# Shaping a minibinder against dihydrofolate reductase

The target is dihydrofolate reductase from Mycoplasmatota, an enzyme that reduces dihydrofolate to tetrahydrofolate. The binding site combines helical segments with neighbouring loops, and presents leucines and prolines among charged and polar side chains.

Target sequence: MISIIVAISQNGVIGKGKELPWNYPEDLRYFKQVTSYHTVVMGRTTFEGIVSRLHQPLPNRHNVVVSKNPNWHYPNVTVVHDYQKFLKTPHPDEVFIIGGRNIYQEALPFAKRLYITHIHRHYEGDIYFPEVDFSQFRLIKETFCDEISFCVYERIDSN

The binder has 76 residues and meets this site with two helices and a short tail.

Starting binder: HLSPEEQERRAEAIAFLEEKIGELNRLLAENERRYRRAARRGSRRSRREMRALEAVEERIRRRNREYTTAFMLLVL

Modelled complex:
Amino acid sequence: MISIIVAISQNGVIGKGKELPWNYPEDLRYFKQVTSYHTVVMGRTTFEGIVSRLHQPLPNRHNVVVSKNPNWHYPNVTVVHDYQKFLKTPHPDEVFIIGGRNIYQEALPFAKRLYITHIHRHYEGDIYFPEVDFSQFRLIKETFCDEISFCVYERIDSN
Amino acid sequence: HLSPEEQERRAEAIAFLEEKIGELNRLLAENERRYRRAARRGSRRSRREMRALEAVEERIRRRNREYTTAFMLLVL
């Protein structure tokens, strides 16, 4: 199952340059809680941002990096060169798409669940989340925590 | 494998970092409000104030990045 996890500001921002414009410890705890012991899939820029701060891939998760560069590699990280083929492959375990914008955009048609942290503040940034047709999703869980909300949306099946 | 004392010290460090990150988040919000008010005035004095607020924002963001990185190392 393909899932997306993302934090989005009131004005749709998901990043500014190579960083987030905010720092919410509760969102970091939530991210760890939801994604630990699962596969996480990201673009090279997002992965490099993580390693620059942690000096390692995300611990206790299977890190997958999407890259068209056949020479790109990193120890204990799976590299995917054909992202569309990966997305079309059946995934019996939950796989979390963690960014950035292009990685989210390509995954959206395949996503069964959207884990969205709604940040109820305006933030300046230059990277925005792709447009989502929420009529295709049902809100199945919502948790309020101060100025942020943790929402889980599930794609509506016709069957 | 942490002893009870080590677990307590780790929990205290995490709580300290959460408090500092929250404090810096509040300061950034106040700084942004001041910046927007100065921008609406548009005077030369307001332009000097805006440049000073940009420098303050940069310092706060750098410090918040340091605290958040330490939090990530303990939690993630």
């Amino acid at each position: 199952m393909i899932s997306i996890i993302v934090a989005i500001s009131q004005n749709g921002v998901i990043g500014k340059g190579k960083e987030l414009p905010w720092n919410y410890p509760e969102d970091l705890r939530y991210f760890k809680q939801v994604t630990s012991y699962h596969t996480v899939v990201m673009g090279r820029t997002t992965f490099e941002g993580i390693v620059s701060r942690l000096h390692q891939p995300l611990p206790n998760r299977h890190n997958v990096v999407v890259s068209k560069n056949p020479n790109w590699h990193y120890p204990n990280v799976t590299v995917v060169h054909d992202y569309q083929k990966f997305l079309k492959t059946p995934h019996p375990d939950e796989v979390f798409i963690i960014g950035g914008r292009n990685i989210y955009q390509e995954a959206l048609p395949f996503a069964k669940r959207l884990y969205i942290t709604h940040i109820h503040r305006h933030y300046e940034g230059d990277i925005y989340f792709p447009e989502v047709d929420f009529s295709q999703f049902r809100l199945i869980k919502e948790t309020f925590c101060d100025e942020i909300s943790f929402c889980v949306y599930e794609r509506i099946d016709s069957n | 494998h942490l002893s009870p004392e080590e677990q307590e010290r780790r929990a205290e460090a995490i709580a300290f970092l959460e408090e500092k990150i929250g404090e810096l988040n509040r300061l950034l919000a106040e700084n942004e409000r001041r910046y927007r008010r100065a921008a609406r005035r548009g005077s030369r004095r307001s332009r000097r104030e805006m440049r000073a607020l940009e420098a303050v924002e940069e310092r706060i963001r750098r410090r918040n990045r340091e605290y958040t990185t330490a939090f990530m190392l303990l939690v993630l």

All structures and binding effects here are computed, so experiments could tell a different story. Each candidate is made from the running best and compared with it.

## The second helix and the edge of the site

The first candidate is Phe71Trp. The binder's Phe71 rests against the target's Pro25, Leu28 and Arg29. With tryptophan, the design is predicted to bind far worse, and it cannot be placed reliably on the target. The larger indole ring probably does not fit a space that suits a phenyl ring.

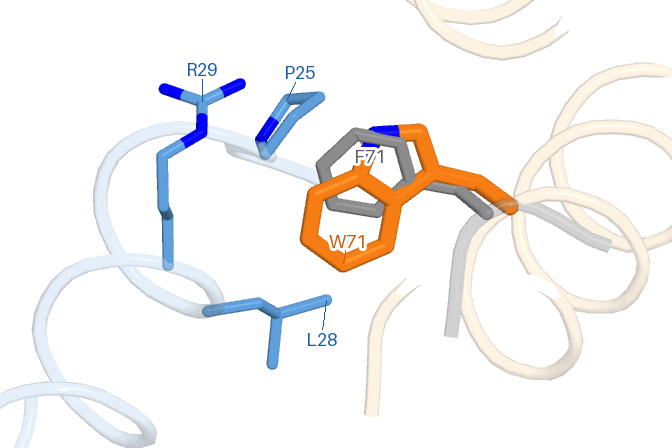
Phe71Trp beside the target's Pro25, Leu28 and Arg29, with the old side chain gray, the new one orange and target residues blue. Here and below, any dashes link polar atoms that lie close in one sampled model; some don't hold up in repeat predictions, and the text doesn't count them.

Arg65Ile replaces a second-helix arginine that forms a salt bridge with the target's Glu19 and, despite their like charges, lies against the target's Arg53, with a backbone hydrogen bond between them. This candidate is a much poorer predicted binder. Its placement is uncertain, but a branched hydrocarbon plausibly suits these charged neighbours badly, since it offers no polar group.

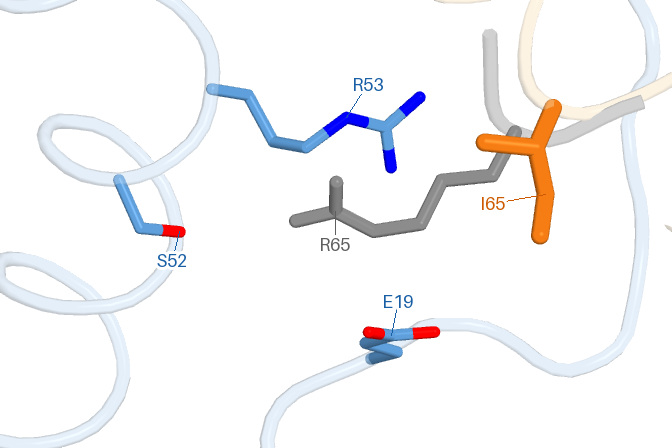
Arg65Ile with the target's Glu19, Ser52 and Arg53.

On the first helix, Glu32Tyr changes a residue that only grazes the target's His122. The mutation is expected to reduce affinity sharply. Tyrosine makes the same faint contact, so the contacts do not explain the loss.

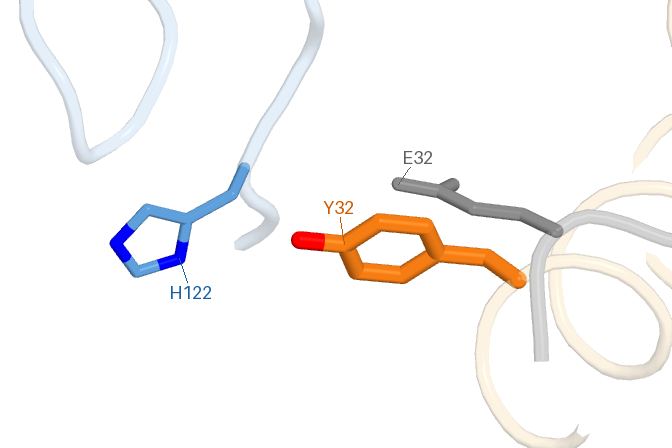
Glu32Tyr near the target's His122.

Arg65Glu reverses the charge of the binder residue that pairs with the target's Glu19 and lies along Arg53. Predicted binding is far worse. Glutamate gains a salt bridge to Arg53 but puts a negative charge beside Glu19, and the binder's Asn64, Thr69 and Met72 each lose a packing contact. Repulsion from Glu19 may shift the helix, outweighing the new pair.

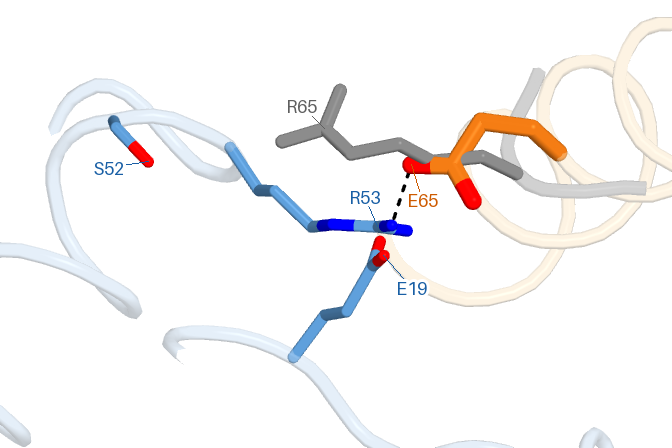
Arg65Glu with the target's Glu19, Ser52 and Arg53.

Asn64Ala trims a second-helix side chain that leans on the target's Asn23. This candidate is predicted to bind better and becomes the running best. Alanine hardly reaches Asn23, while the binder's Leu76 gains contact with the target's Leu54. A small, helix-favoring residue may let the helix settle more comfortably.

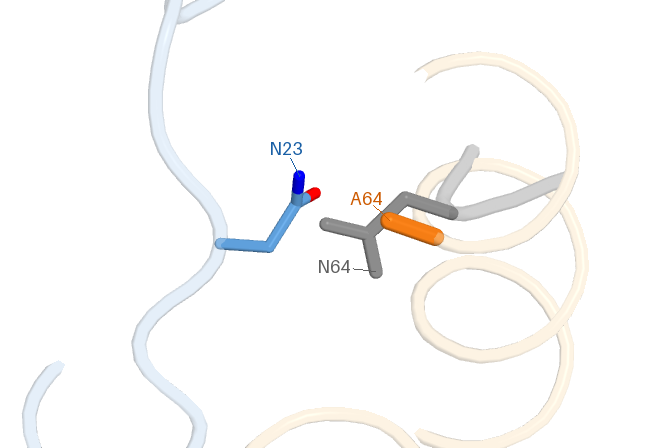
Asn64Ala beside the target's Asn23.

## The tail and the two helices

Leu76Arg alters the binder's last residue, which touches the target's Leu28 and Leu54 and shares a backbone hydrogen bond with the target's Arg61. A large drop in affinity is expected, and no dependable bound arrangement emerges. The likely problem is a positive charge entering a hydrophobic patch bordered by the target's Lys32 and Arg61.

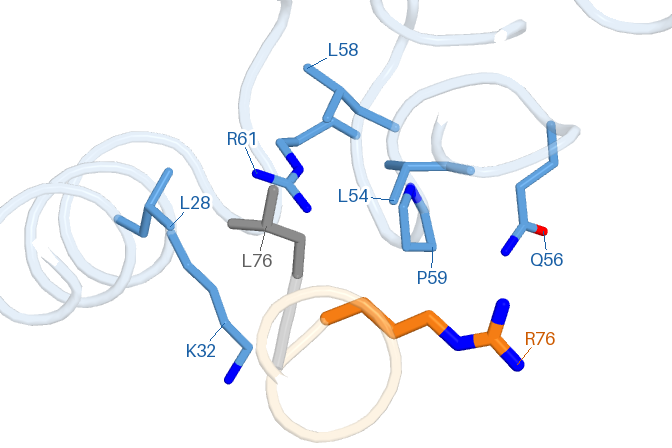
Leu76Arg among the target's Leu28, Lys32, Leu54, Leu58, Pro59 and Arg61.

Ala29Val enlarges a first-helix residue that just brushes the target's Arg121. Predicted binding is about the same, so alanine stays. Valine also makes only marginal contact, suggesting that a little extra hydrophobic bulk finds nothing useful here.

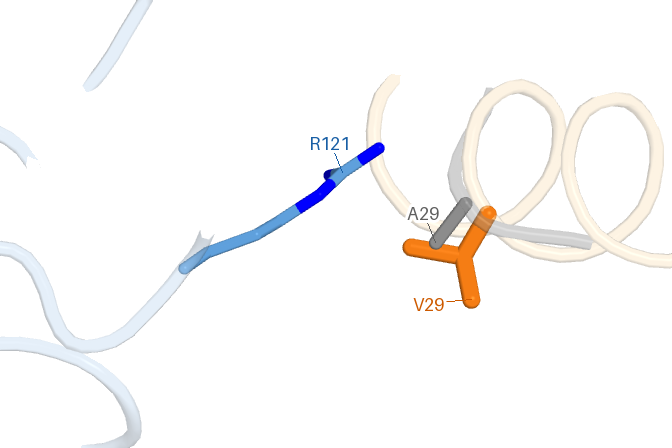
Ala29Val near the target's Arg121.

Met72Tyr puts an aromatic ring on the second helix, where methionine lies against the target's Arg53 and Leu54. The result is a far poorer predicted binder, with no trustworthy position on the target. A broad, rigid ring may be unable to follow the contour that flexible methionine fits.

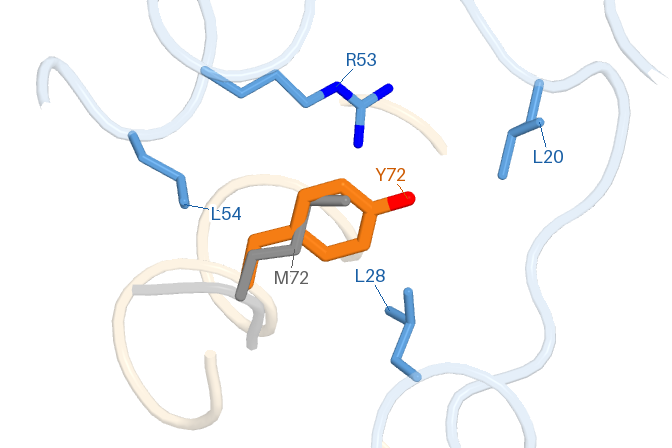
Met72Tyr with the target's Leu20, Leu28, Arg53 and Leu54.

Arg61Ala removes the binder side chain that hydrogen bonds to the backbone of the target's Pro21. Expected affinity is essentially unchanged, and the mutation is not kept. Alanine makes no lasting target contact, so the bond appears dispensable, perhaps because water can replace it.

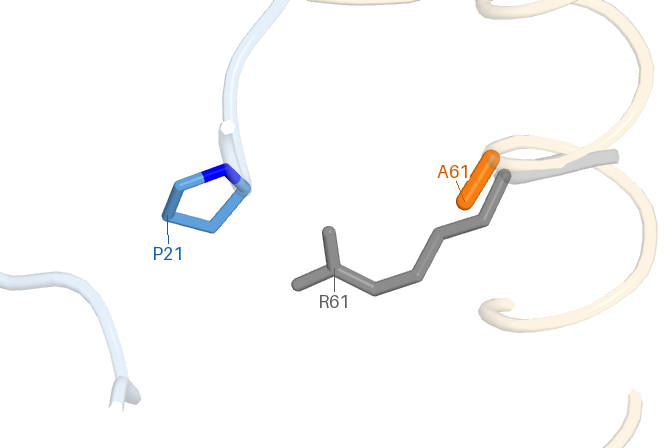
Arg61Ala near the target's Pro21.

Ala29Arg places a long, charged side chain where the binder's alanine scarcely meets the target's Arg121. It is expected to enhance affinity, and it joins Asn64Ala in the running best. The new arginine lies against Arg121 and forms a salt bridge with the target's Glu147. Reaching that acid, which valine cannot do, probably compensates for bringing two positive charges together.

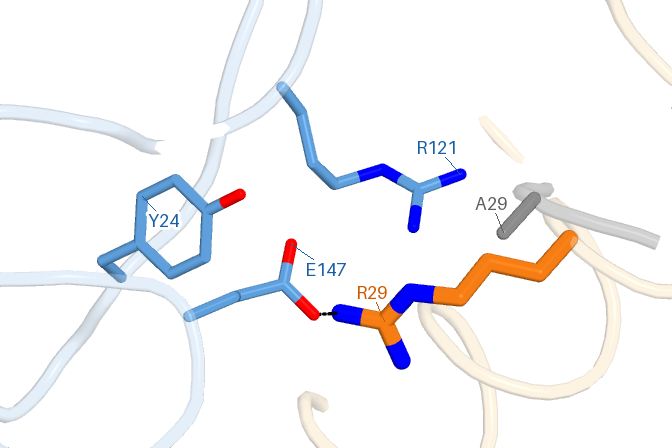
Ala29Arg with the target's Tyr24, Arg121 and Glu147.

Met72Leu makes a conservative hydrophobic swap at the binder residue facing the target's Arg53 and Leu54. This candidate is predicted to bind much worse. Leucine keeps both contacts and adds the target's Leu28, but the binder's Leu76 loses its hold on the target's Leu28 and Arg61, and the binder's Arg65 loses its packing against Glu19. Taken with the tyrosine result, this suggests that the position needs a slender, unbranched chain.

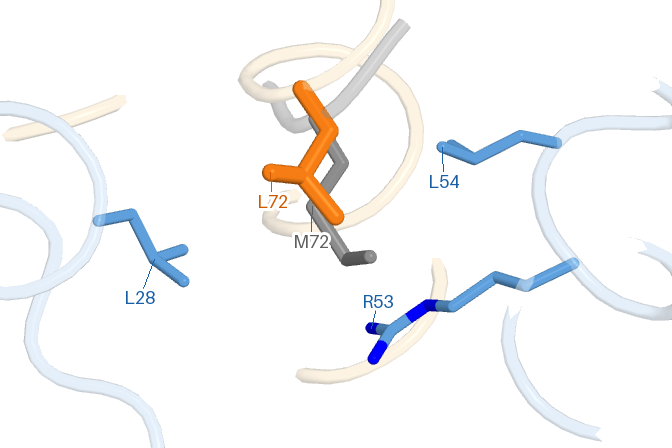
Met72Leu with the target's Leu28, Arg53 and Leu54.

## Exposed charges and the hydrophobic patch

Arg10Glu reverses a first-helix charge that sits near the target's similarly charged Lys32. Predicted affinity hardly moves, and arginine is retained. Glutamate forms no persistent target contact, although the binder's Met72 picks up the target's Leu28. The original repulsion was probably weak.

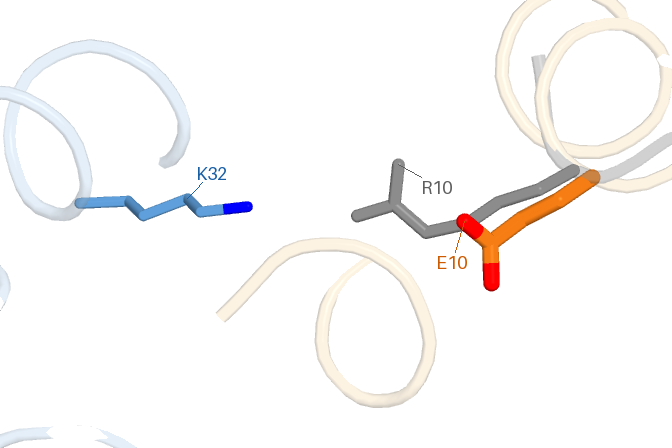
Arg10Glu near the target's Lys32.

Leu76Met changes the tail residue that touches the target's Leu28 and Leu54 and bonds to its Arg61. The candidate is an equally good predicted binder, and leucine stays. Methionine preserves these contacts and reaches the target's Phe31. Elsewhere, the binder's Met72 gains Leu28, while its Arg65 loses packing against Glu19 and moves away from the charge of Arg53. Either sizeable hydrophobic chain seems to serve in the tail.

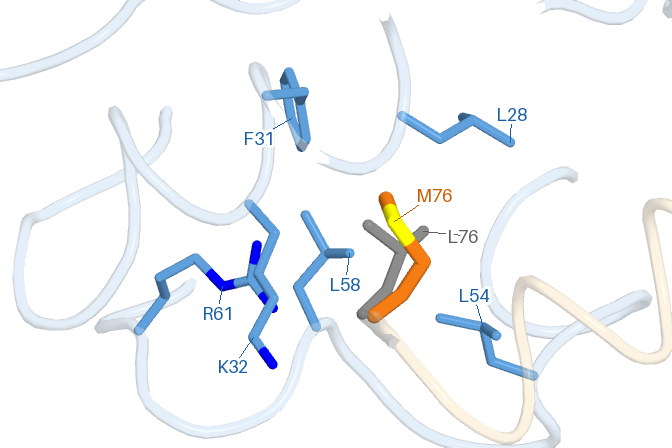
Leu76Met among the target's Leu28, Phe31, Lys32, Leu54, Leu58 and Arg61.

Arg40Tyr changes a first-helix residue with no regular target contact. It is predicted to bind about as well and is not carried forward. Tyrosine also stays clear of the target, which likely explains the indifference.

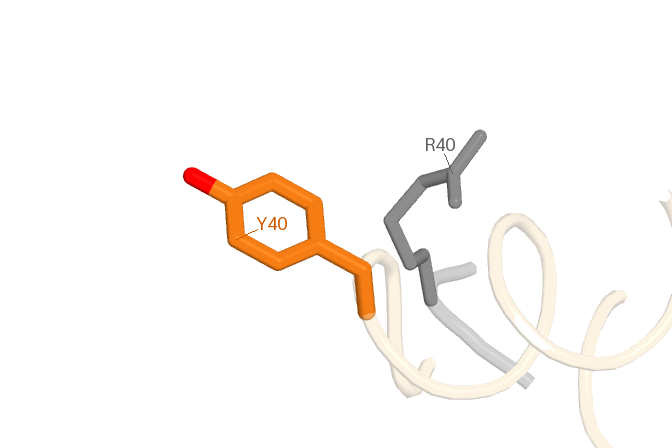
Arg40Tyr, with no target residue close enough to be drawn.

Leu76Ala shortens the binder side chain lying on the target's Leu28 and Leu54. This design is predicted to bind worse. Alanine keeps Leu54 and the backbone bond to the target's Arg61, and adds the target's Pro59, but it loses Leu28. The binder's Met72 now touches Leu28, yet a methyl group probably leaves too much of the patch uncovered.

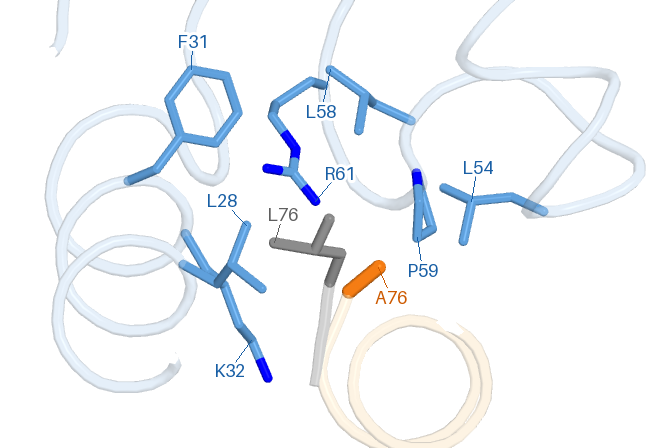
Leu76Ala among the target's Leu28, Phe31, Lys32, Leu54, Leu58, Pro59 and Arg61.

Glu18Ala removes a first-helix acid that contacts the target's Pro25 and forms a salt bridge with the target's Arg29. Little change in affinity is expected, so glutamate remains. Alanine still touches Pro25, and the binder's Met72 gains the target's Leu28. The lost salt bridge seems to contribute little, as is common for exposed ion pairs.

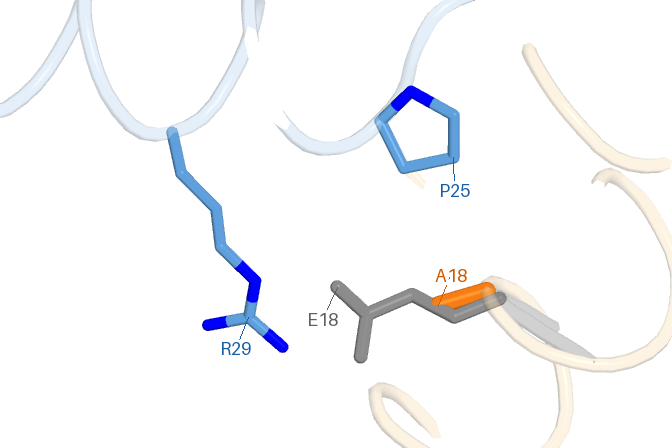
Glu18Ala with the target's Pro25 and Arg29.

Arg65Gln puts a neutral amide in place of the binder arginine that engages the target's Glu19 and Arg53. Predicted binding holds level, and the running best is unchanged. Glutamine hydrogen bonds to Glu19 and keeps the backbone bond with Arg53. Alongside isoleucine and glutamate, this suggests that the position needs a hydrogen-bond donor for Glu19, with positive charge optional.

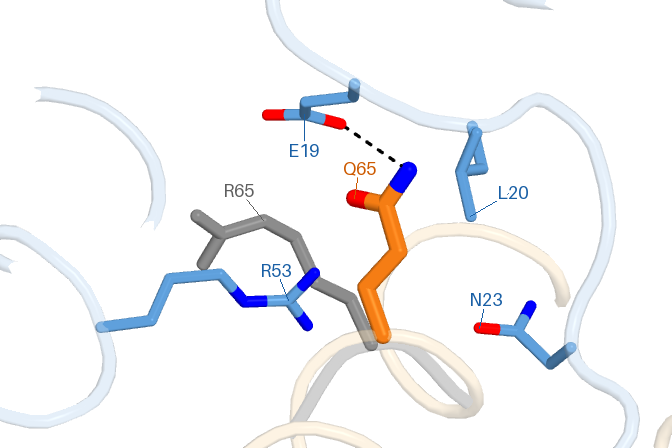
Arg65Gln with the target's Glu19, Leu20, Asn23 and Arg53.

## The whole interface

The best design overall carries Ala29Arg + Asn64Ala. It is predicted to bind far better than the starting binder, and its interface is modelled with confidence. In this complex, the binder's Glu32 also forms a salt bridge with the target's Arg121.

Final binder: HLSPEEQERRAEAIAFLEEKIGELNRLLRENERRYRRAARRGSRRSRREMRALEAVEERIRRRAREYTTAFMLLVL

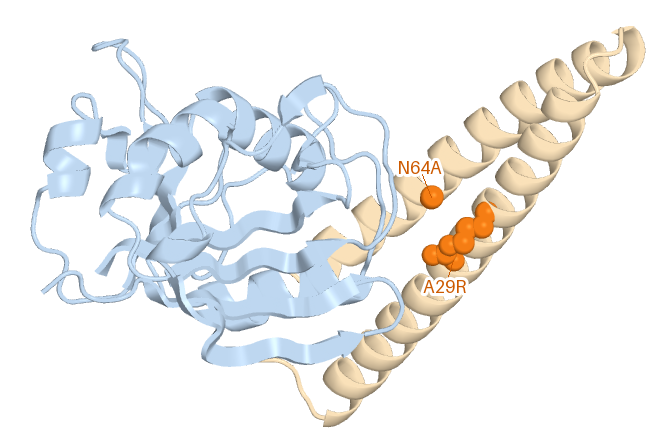
The final complex, with the target pale blue, the binder pale orange and the side chains that differ from the start as orange spheres.

The predictions favor a closely fitted hydrophobic group at the binder's far end, covering the target's Pro25, Leu28 and Leu54. That means phenylalanine at binder position 71, methionine at 72, and leucine or methionine at 76. They disfavor tryptophan at 71, leucine or tyrosine at 72, and arginine or alanine at 76.

Around that group, they favor arginine or glutamine at binder position 65 to partner the target's Glu19, and argue against isoleucine or glutamate there. Alanine is preferred to asparagine at binder position 64, glutamate to tyrosine at 32, and arginine works best of the residues tried at 29, where it reaches the target's Glu147. Binder positions 10, 18, 40 and 61 each tolerate the substitution tried, so shape on the leucine patch and a few well-placed polar groups appear to matter more than keeping every surface bond.